Designing a minibinder against a DUF4780 domain-containing protein

The target is a DUF4780 domain-containing protein from Psylliodes chrysocephalus, and the sequence used may be just one domain of it. The binding site spans a helix, a strand and nearby loops.

Target sequence: MYGISYKDAATSHLKVAIIDKTNPYGKITAEREILVKNTLMAELDKTVLYASCSKTKPPIFRFWTHSGEIMRVTCDDDLTLEWLKIKVPTLKIWKGATITIVRMDELPKLTKAALWIQREAQA

Starting binder, 74 residues in three helices: SEEAEELEEMIENMEEFIEIFGEKAREFEEERAQAGEDEEYEDDENAESLTLMRYKRMAPILAELKKLLRALQQ

The two are predicted to dock like this:
């Protein structure tokens, strides 16, 4: 096992979570994860097709995982991350969907803040 | 046949993208196999590389473009 390299530190921002802001902890169920993934894949198809017309670099994602009801995506580069940042908020797949992305290293902070807000609302 | 020439260029660019995605998919699978000793990739037994998924989806798209090209040429 190796320690964290300078390369890993320089690319840590490429690891993001796609969350539903209306749910506690930003959770997305397995059924809804499938809808989000399929919709994003359809958008990628269009983007790759447009890129083929203009000979521009298409988005490239390294990994996509779903565990603990959190969607985790690792982008290959900044261009891919910017694509994701633009597309994810436009996803209106189900009524009331408010989908966004956050950095993986900021996820515990959002979870703690969401718990605090829920406690305030109950008071 | 201006439309056919544009479509041929799109097909060539798409074939180049497929080559790039194939290379990236292999690279990512090698990283994943090597990281089997690393905790980063152990959290999702059902994970599939999006690049591999992207690669698999491109073949049908390319096939449709080639079908369209044949229709335009006759």
């Amino acid at each position: 096992m190796y320690g964290i390299s300078y390369k890993d530190a320089a690319t840590s921002h490429l690891k993001v979570a796609i969350i539903d802001k209306t749910n506690p902890y930003g959770k997305i169920t397995a059924e809804r994860e499938i809808l989000v993934k399929n919709t994003l894949m359809a958008e990628l198809d269009k983007t790759v097709l447009y890129a083929s017309c203009s000979k521009t670099k298409p988005p490239i994602f390294r990994f996509w995982t779903h565990s603990g009801e959190i969607m985790r995506v690792t982008c290959d580069d900044d261009l891919t991350l910017e694509w994701l940042k633009i597309k994810v908020p436009t996803l209106k797949i189900w009524k009331g969907a408010t989908i966004t992305i956050v950095r993986m290293d900021e996820l515990p902070k959002l979870t703690k803040a969401a718990l605090w807000i829920q406690r305030e609302a109950q008071a | 046949s201006e439309e056919a020439e544009e479509l041929e260029e799109m097909i060539e660019n798409m074939e180049e993208f497929i080559e790039i995605f194939g290379e990236k998919a292999r690279e990512f699978e090698e990283e994943r196999a090597q990281a089997g000793e690393d905790e980063e990739y152990e959290d999702d037994e059902n994970a599939e590389s999006l690049t591999l998924m992207r690669y698999k989806r491109m073949a049908p798209i390319l096939a449709e473009l080639k079908k369209l090209l044949r229709a335009l040429q006759q």

All structures and binding effects here are model predictions, and none is an experimental finding. Each variant is made from, and compared with, the best design so far, called the parent sequence.

1. Checked in silico, N13D looks like a downgrade in binding. Asn13, on binder helix 1, hydrogen-bonds to the backbone of target Ser52 and rests against Ser52 and Lys55. With aspartate, the model finds no reliable placement for the binder. A likely reason is that the amide can donate a hydrogen bond and the carboxylate cannot.

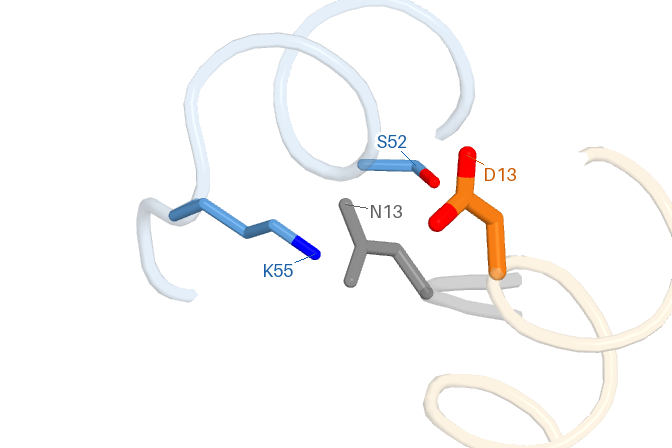
N13D beside Ser52 and Lys55, with the old side chain gray, the new one orange and target residues blue. Dashes in these pictures mark polar contacts in a single prediction; the text goes by what most predictions agree on, which may be fewer bonds.

2. As a pair, M10Y+N13D may well bind less tightly than the parent sequence, according to the prediction. Met10, on helix 1, originally touches target Cys53, but this variant has no dependable binding mode. Since N13D loses on its own, we learn only that tyrosine does not rescue it.

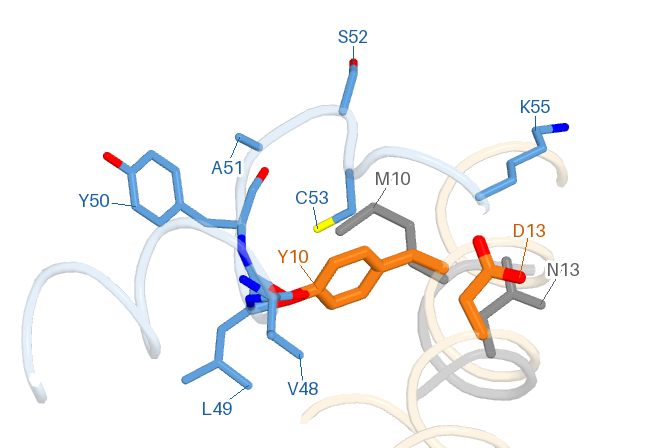
M10Y+N13D near the target stretch from Val48 to Cys53, and Lys55.

3. Predicted affinity for the R54W variant stays about the same. Arg54, on helix 3, lies against target Leu44 and forms a salt bridge with Asp45. Tryptophan hydrogen-bonds to Asp45 and spreads over Met41, Leu44 and Val48. Elsewhere, contacts are traded: binder Glu48 pairs with target Lys37, for example, while binder Met10 leaves Cys53. Gains and losses may simply cancel, and the parent sequence stays.

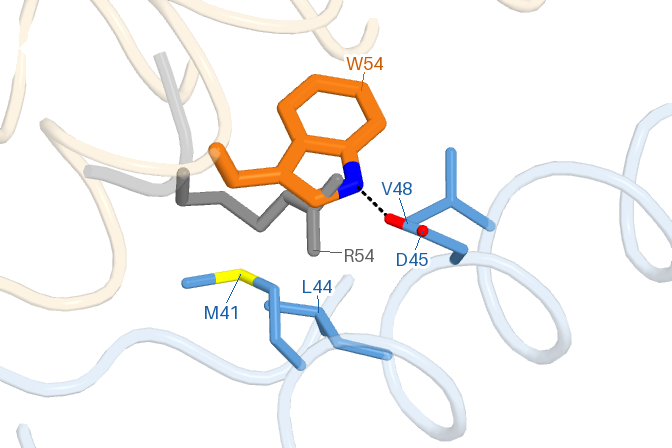
R54W among target Met41, Leu44, Asp45 and Val48.

4. Following F21H+K24M, the binder is expected to bind far less tightly. On helix 1, Phe21 covers the target's nonpolar Val48, Pro58 and Ile60, while Lys24 lies along Ile60 and pairs with Asp76. The variant cannot be placed with confidence. A more polar ring and a lost charge could each do harm, and this variant cannot separate them.

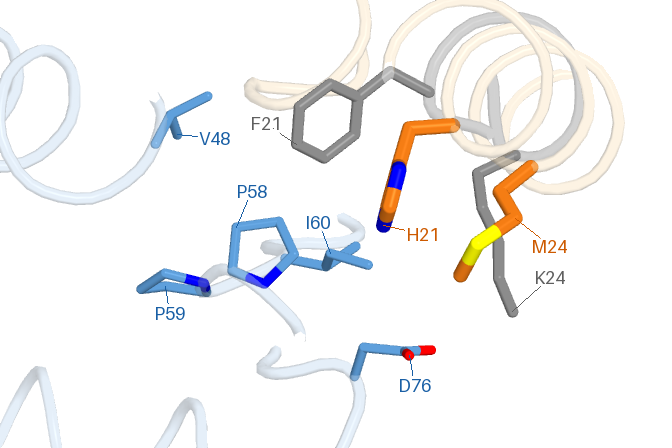
F21H+K24M with target Val48, Pro58, Pro59, Ile60 and Asp76.

5. My read on the prediction for D44E is probably no real difference in affinity. Asp44, on helix 2, touches target Thr65. The longer glutamate reaches Phe63 as well, and binder Arg54 picks up Val48. These additions apparently count for little, so the substitution is dropped.

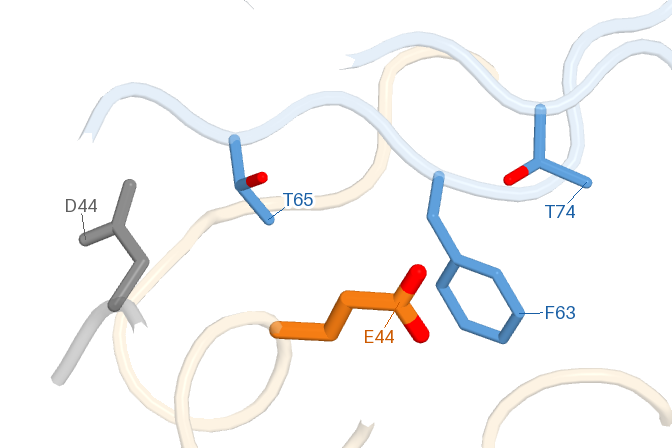
D44E near target Phe63, Thr65 and Thr74, with the old binder laid onto the new pose.

6. If M14L+L50M goes ahead, the parent sequence is predicted to be outperformed as a binder. On helix 1, Met14 sits against target Val48 and Leu49, whereas leucine only grazes them and Ser52. On helix 3, Met50 keeps the partners of Leu50: target Met41, Phe61 and Trp64. Binder Met10 gains Ser52, and binder Met58 gains Asp45. Flexible methionine may fit the aromatic patch better, but the contacts do not settle which substitution helps. Both enter the parent sequence.

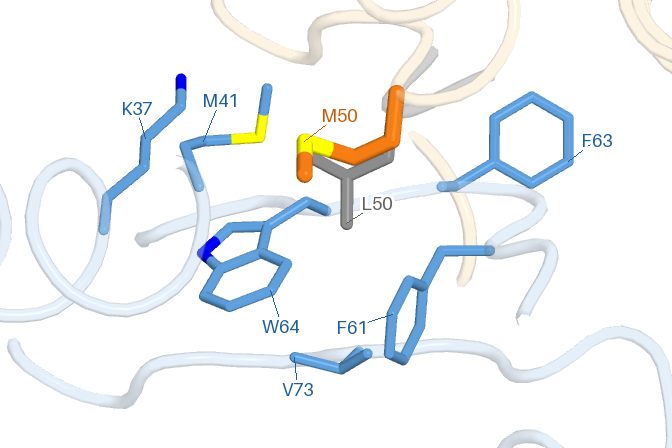
L50M with target Lys37, Met41, Phe61, Phe63, Trp64 and Val73.

7. Checked in silico, I20M+F28Y looks like an upgrade in binding. Both positions are on helix 1. Ile20 hardly reaches target Ile60, while the longer methionine lies against Pro58 and Ile60. Phe28 contacts target Ile60, Arg62, Phe63 and Asp76; tyrosine keeps Arg62 and Phe63 and hydrogen-bonds to Asp76, a natural partner for its hydroxyl. Binder Phe21 loses Ile60, and binder Thr51 loses its hydrogen bond to the Phe61 backbone. Either substitution could supply the gain, and both are carried forward.

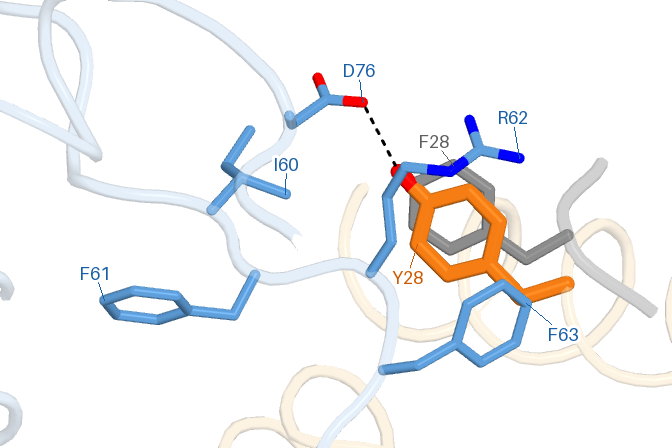
F28Y with target Ile60, Phe61, Arg62, Phe63 and Asp76.

8. Taken together, F17M+E48Y may well bind far less tightly than the parent sequence, as modelled. Phe17, on helix 1, rests on target Ala51, Ser52 and Pro58, while Glu48, in a binder loop, just brushes Trp64. No convincing complex emerges for the variant. Losing a well-seated ring is a plausible cause, although the loop tyrosine may contribute.

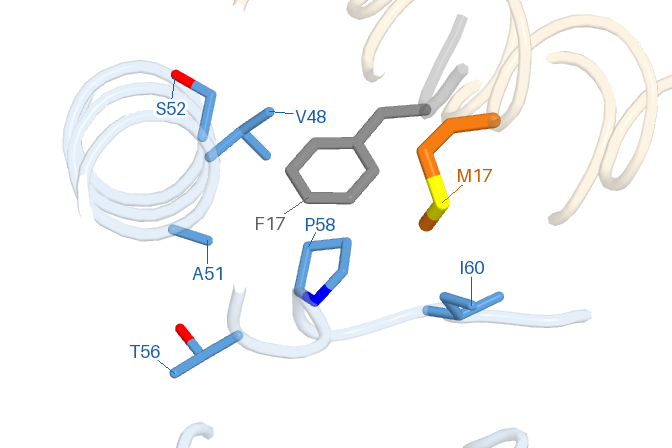
F17M near target Val48, Ala51, Ser52, Pro58 and Ile60, with the variant laid onto the earlier design's pose.

9. Predicted affinity for the L14I+E48R variant goes down. Leu14 now touches target Ser52, and isoleucine does too. Arg48 gives up glutamate's faint contact with Trp64 and finds no lasting partner. Target Val48 passes from binder Phe21 to Phe17, Phe21 regains Ile60, and binder Met58 leaves Asp45. The β-branched isoleucine may disturb helix packing, or arginine may be unwelcome near target Lys37; neither effect is isolated.

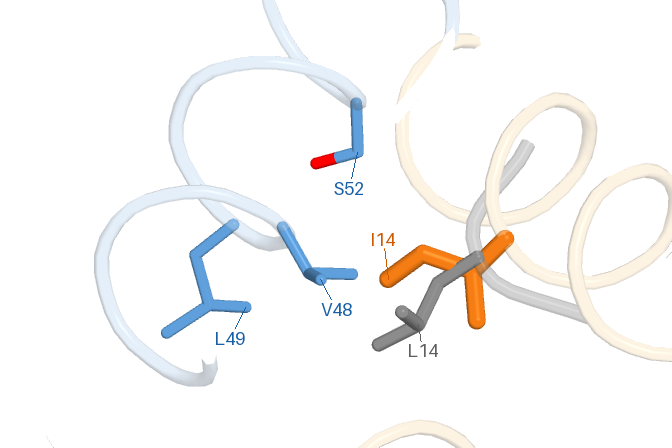
L14I beside target Val48, Leu49 and Ser52.

10. Following K24M, the binder is predicted to bind far less tightly. Lys24 offers a hydrocarbon stem to target Ile60 and a positive tip to Asp76. Methionine can imitate only the stem, and the model no longer settles on a binding mode. This points to the salt bridge as important, and suggests that K24M could account for the loss in variant 4 without F21H.

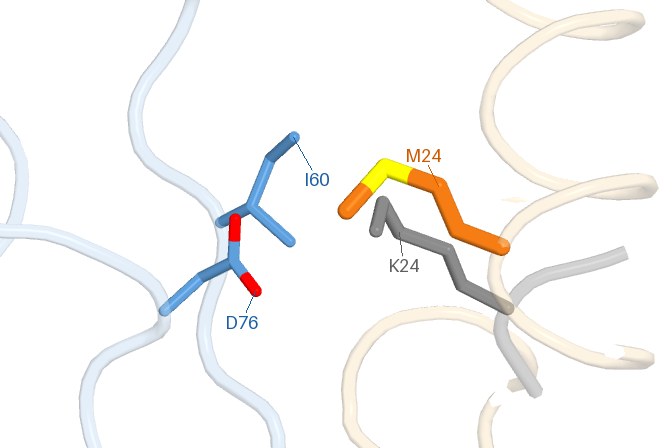
K24M beside target Ile60 and Asp76.

11. For R54K, my read of the model is probably no real change in affinity. Arg54 in this parent sequence hydrogen-bonds to the backbone of target Met41, touches Leu44 and pairs with Asp45. Lysine preserves these interactions and adds Val48, while binder Thr51 recovers its bond to the Phe61 backbone. The two long cations seem interchangeable, and arginine stays.

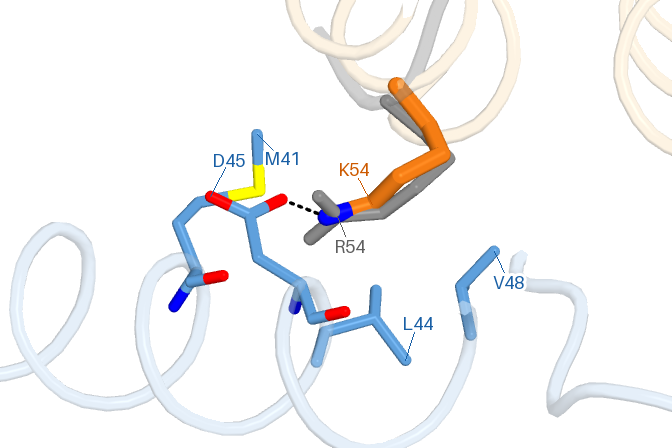
R54K among target Met41, Leu44, Asp45 and Val48.

12. If M10F+L14I goes ahead, the parent sequence is expected to remain by far the better binder. Met10 lies across target Leu49, Ser52 and Cys53, and Leu14 touches Ser52. The variant has no trustworthy placement. Ile14 still allowed a defined complex in variant 9, so suspicion falls on a rigid ring crowding the target helix, though Phe10 is not tested alone.

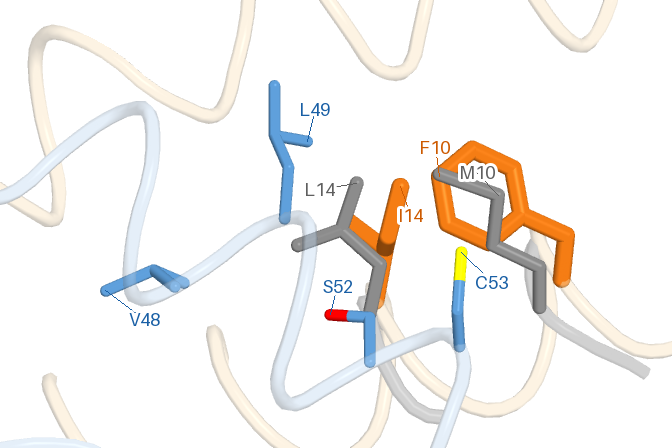
M10F+L14I against target Val48, Leu49, Ser52 and Cys53.

13. Checked in silico, E42Q looks like a wash for binding. Glu42, on helix 2, only skims target Ser67, and glutamine makes no persistent contact. Charge seems to matter little at this peripheral position, and the parent sequence is unchanged.

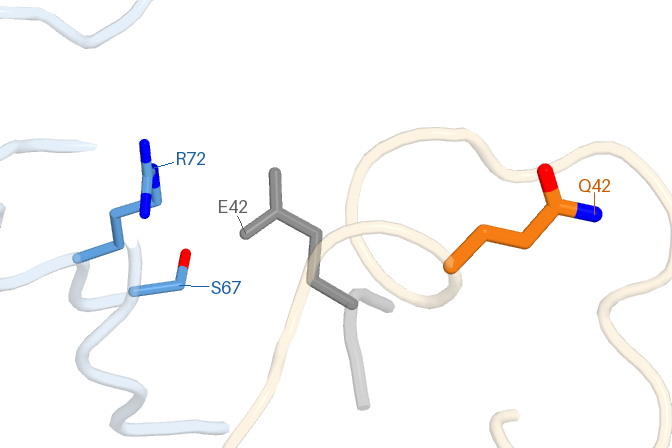
E42Q near target Ser67 and Arg72.

14. Taken alone, R54Q may well bind far more tightly than the parent sequence, the model predicts. Glutamine gives up arginine's bonds to target Asp45 and the Met41 backbone, keeps Leu44, and hydrogen-bonds to the backbone of Pro59 and Phe61. Binder Glu48 gains a salt bridge with Lys37, Met50 reaches Phe63, and Thr51 bonds to the Phe61 backbone again. The shorter amide, both donor and acceptor, probably satisfies backbone groups that arginine, lysine and tryptophan all miss. R54Q joins the parent sequence.

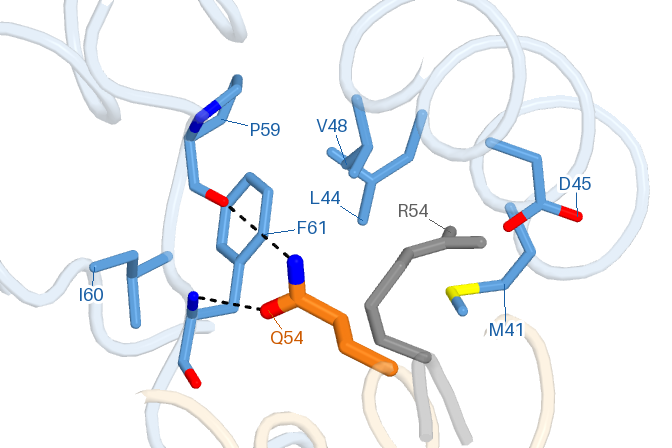
R54Q with target Met41, Leu44, Asp45, Val48, Pro59, Ile60 and Phe61.

15. Predicted affinity for D44E, made on this newer parent sequence, stays about the same. Asp44 now has no stable partner, while glutamate reaches target Lys15 to form a salt bridge. An ion pair at the edge of an interface often adds little because water competes for both charges, which may apply here. Aspartate is retained.

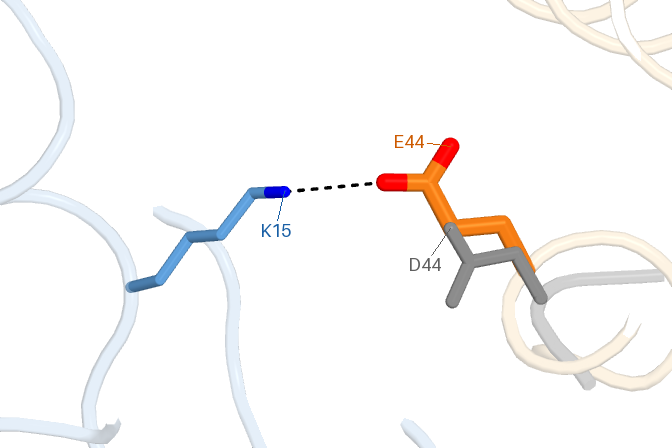
D44E beside target Lys15.

16. Following M10A, the binder is expected to bind about as tightly as the parent sequence. Alanine keeps target Cys53 but loses methionine's contacts with Leu49 and Ser52, which therefore seem dispensable. This fits the idea that the trouble in variant 12 comes from added bulk more than from losing methionine. Met10 stays.

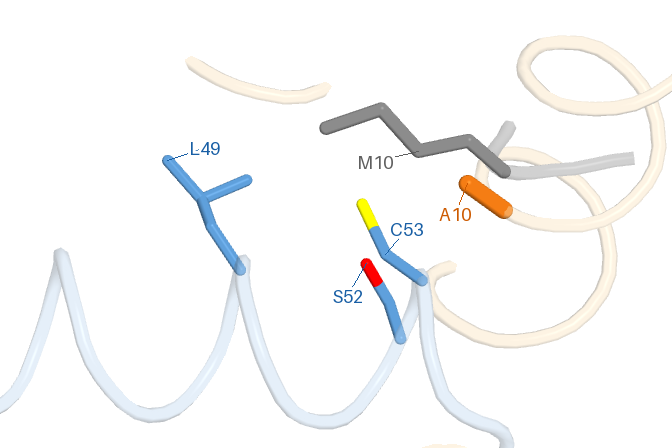
M10A beside target Leu49, Ser52 and Cys53.

The best design overall is variant 14, which carries M14L+I20M+F28Y+L50M+R54Q. It is predicted to bind far better than the starting binder, with a confidently modelled interface.

Final sequence: SEEAEELEEMIENLEEFIEMFGEKAREYEEERAQAGEDEEYEDDENAESMTLMQYKRMAPILAELKKLLRALQQ

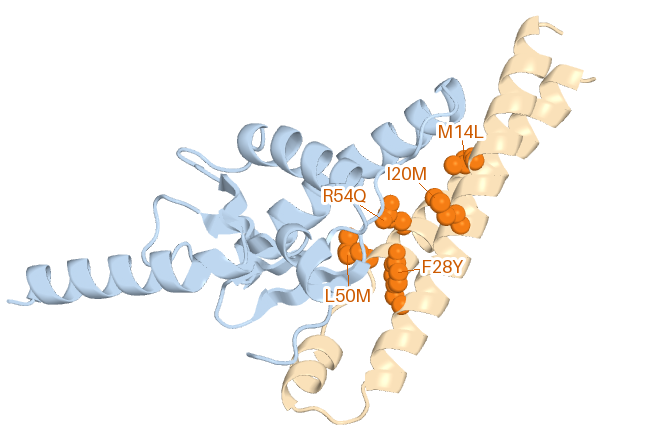
The whole final complex, with the target pale blue, the binder pale orange and side chains that differ from the start as orange spheres.

What does this target want from a binder? On helix 1, the predictions favor a neutral amide at position 13 for the backbone of target Ser52, and lysine at 24 for Asp76. Between them, Phe17, Met20 and Phe21 cover the nonpolar surface of target Val48, Ala51, Pro58 and Ile60, while Tyr28 lies on Arg62 and Phe63 and bonds to Asp76. The evidence for these four binder residues, and for Leu14, comes only from paired substitutions.

On helix 3, the clearest predicted preference is glutamine at 54, bonding to the backbone of target Pro59 and Phe61, over a cation paired with Asp45. Met50, also introduced in a pair, supplies a flexible nonpolar side chain for target Met41, Phe61, Phe63 and Trp64.

The predictions argue against aspartate at binder position 13 and against removing the charge at 24. More tentatively, they disfavor an aromatic ring at 10, isoleucine at 14, losing the ring at 17, and replacing binder Glu48, which ends up paired with target Lys37. Conservative changes at 42 and 44, or trimming position 10 to alanine, make little predicted difference.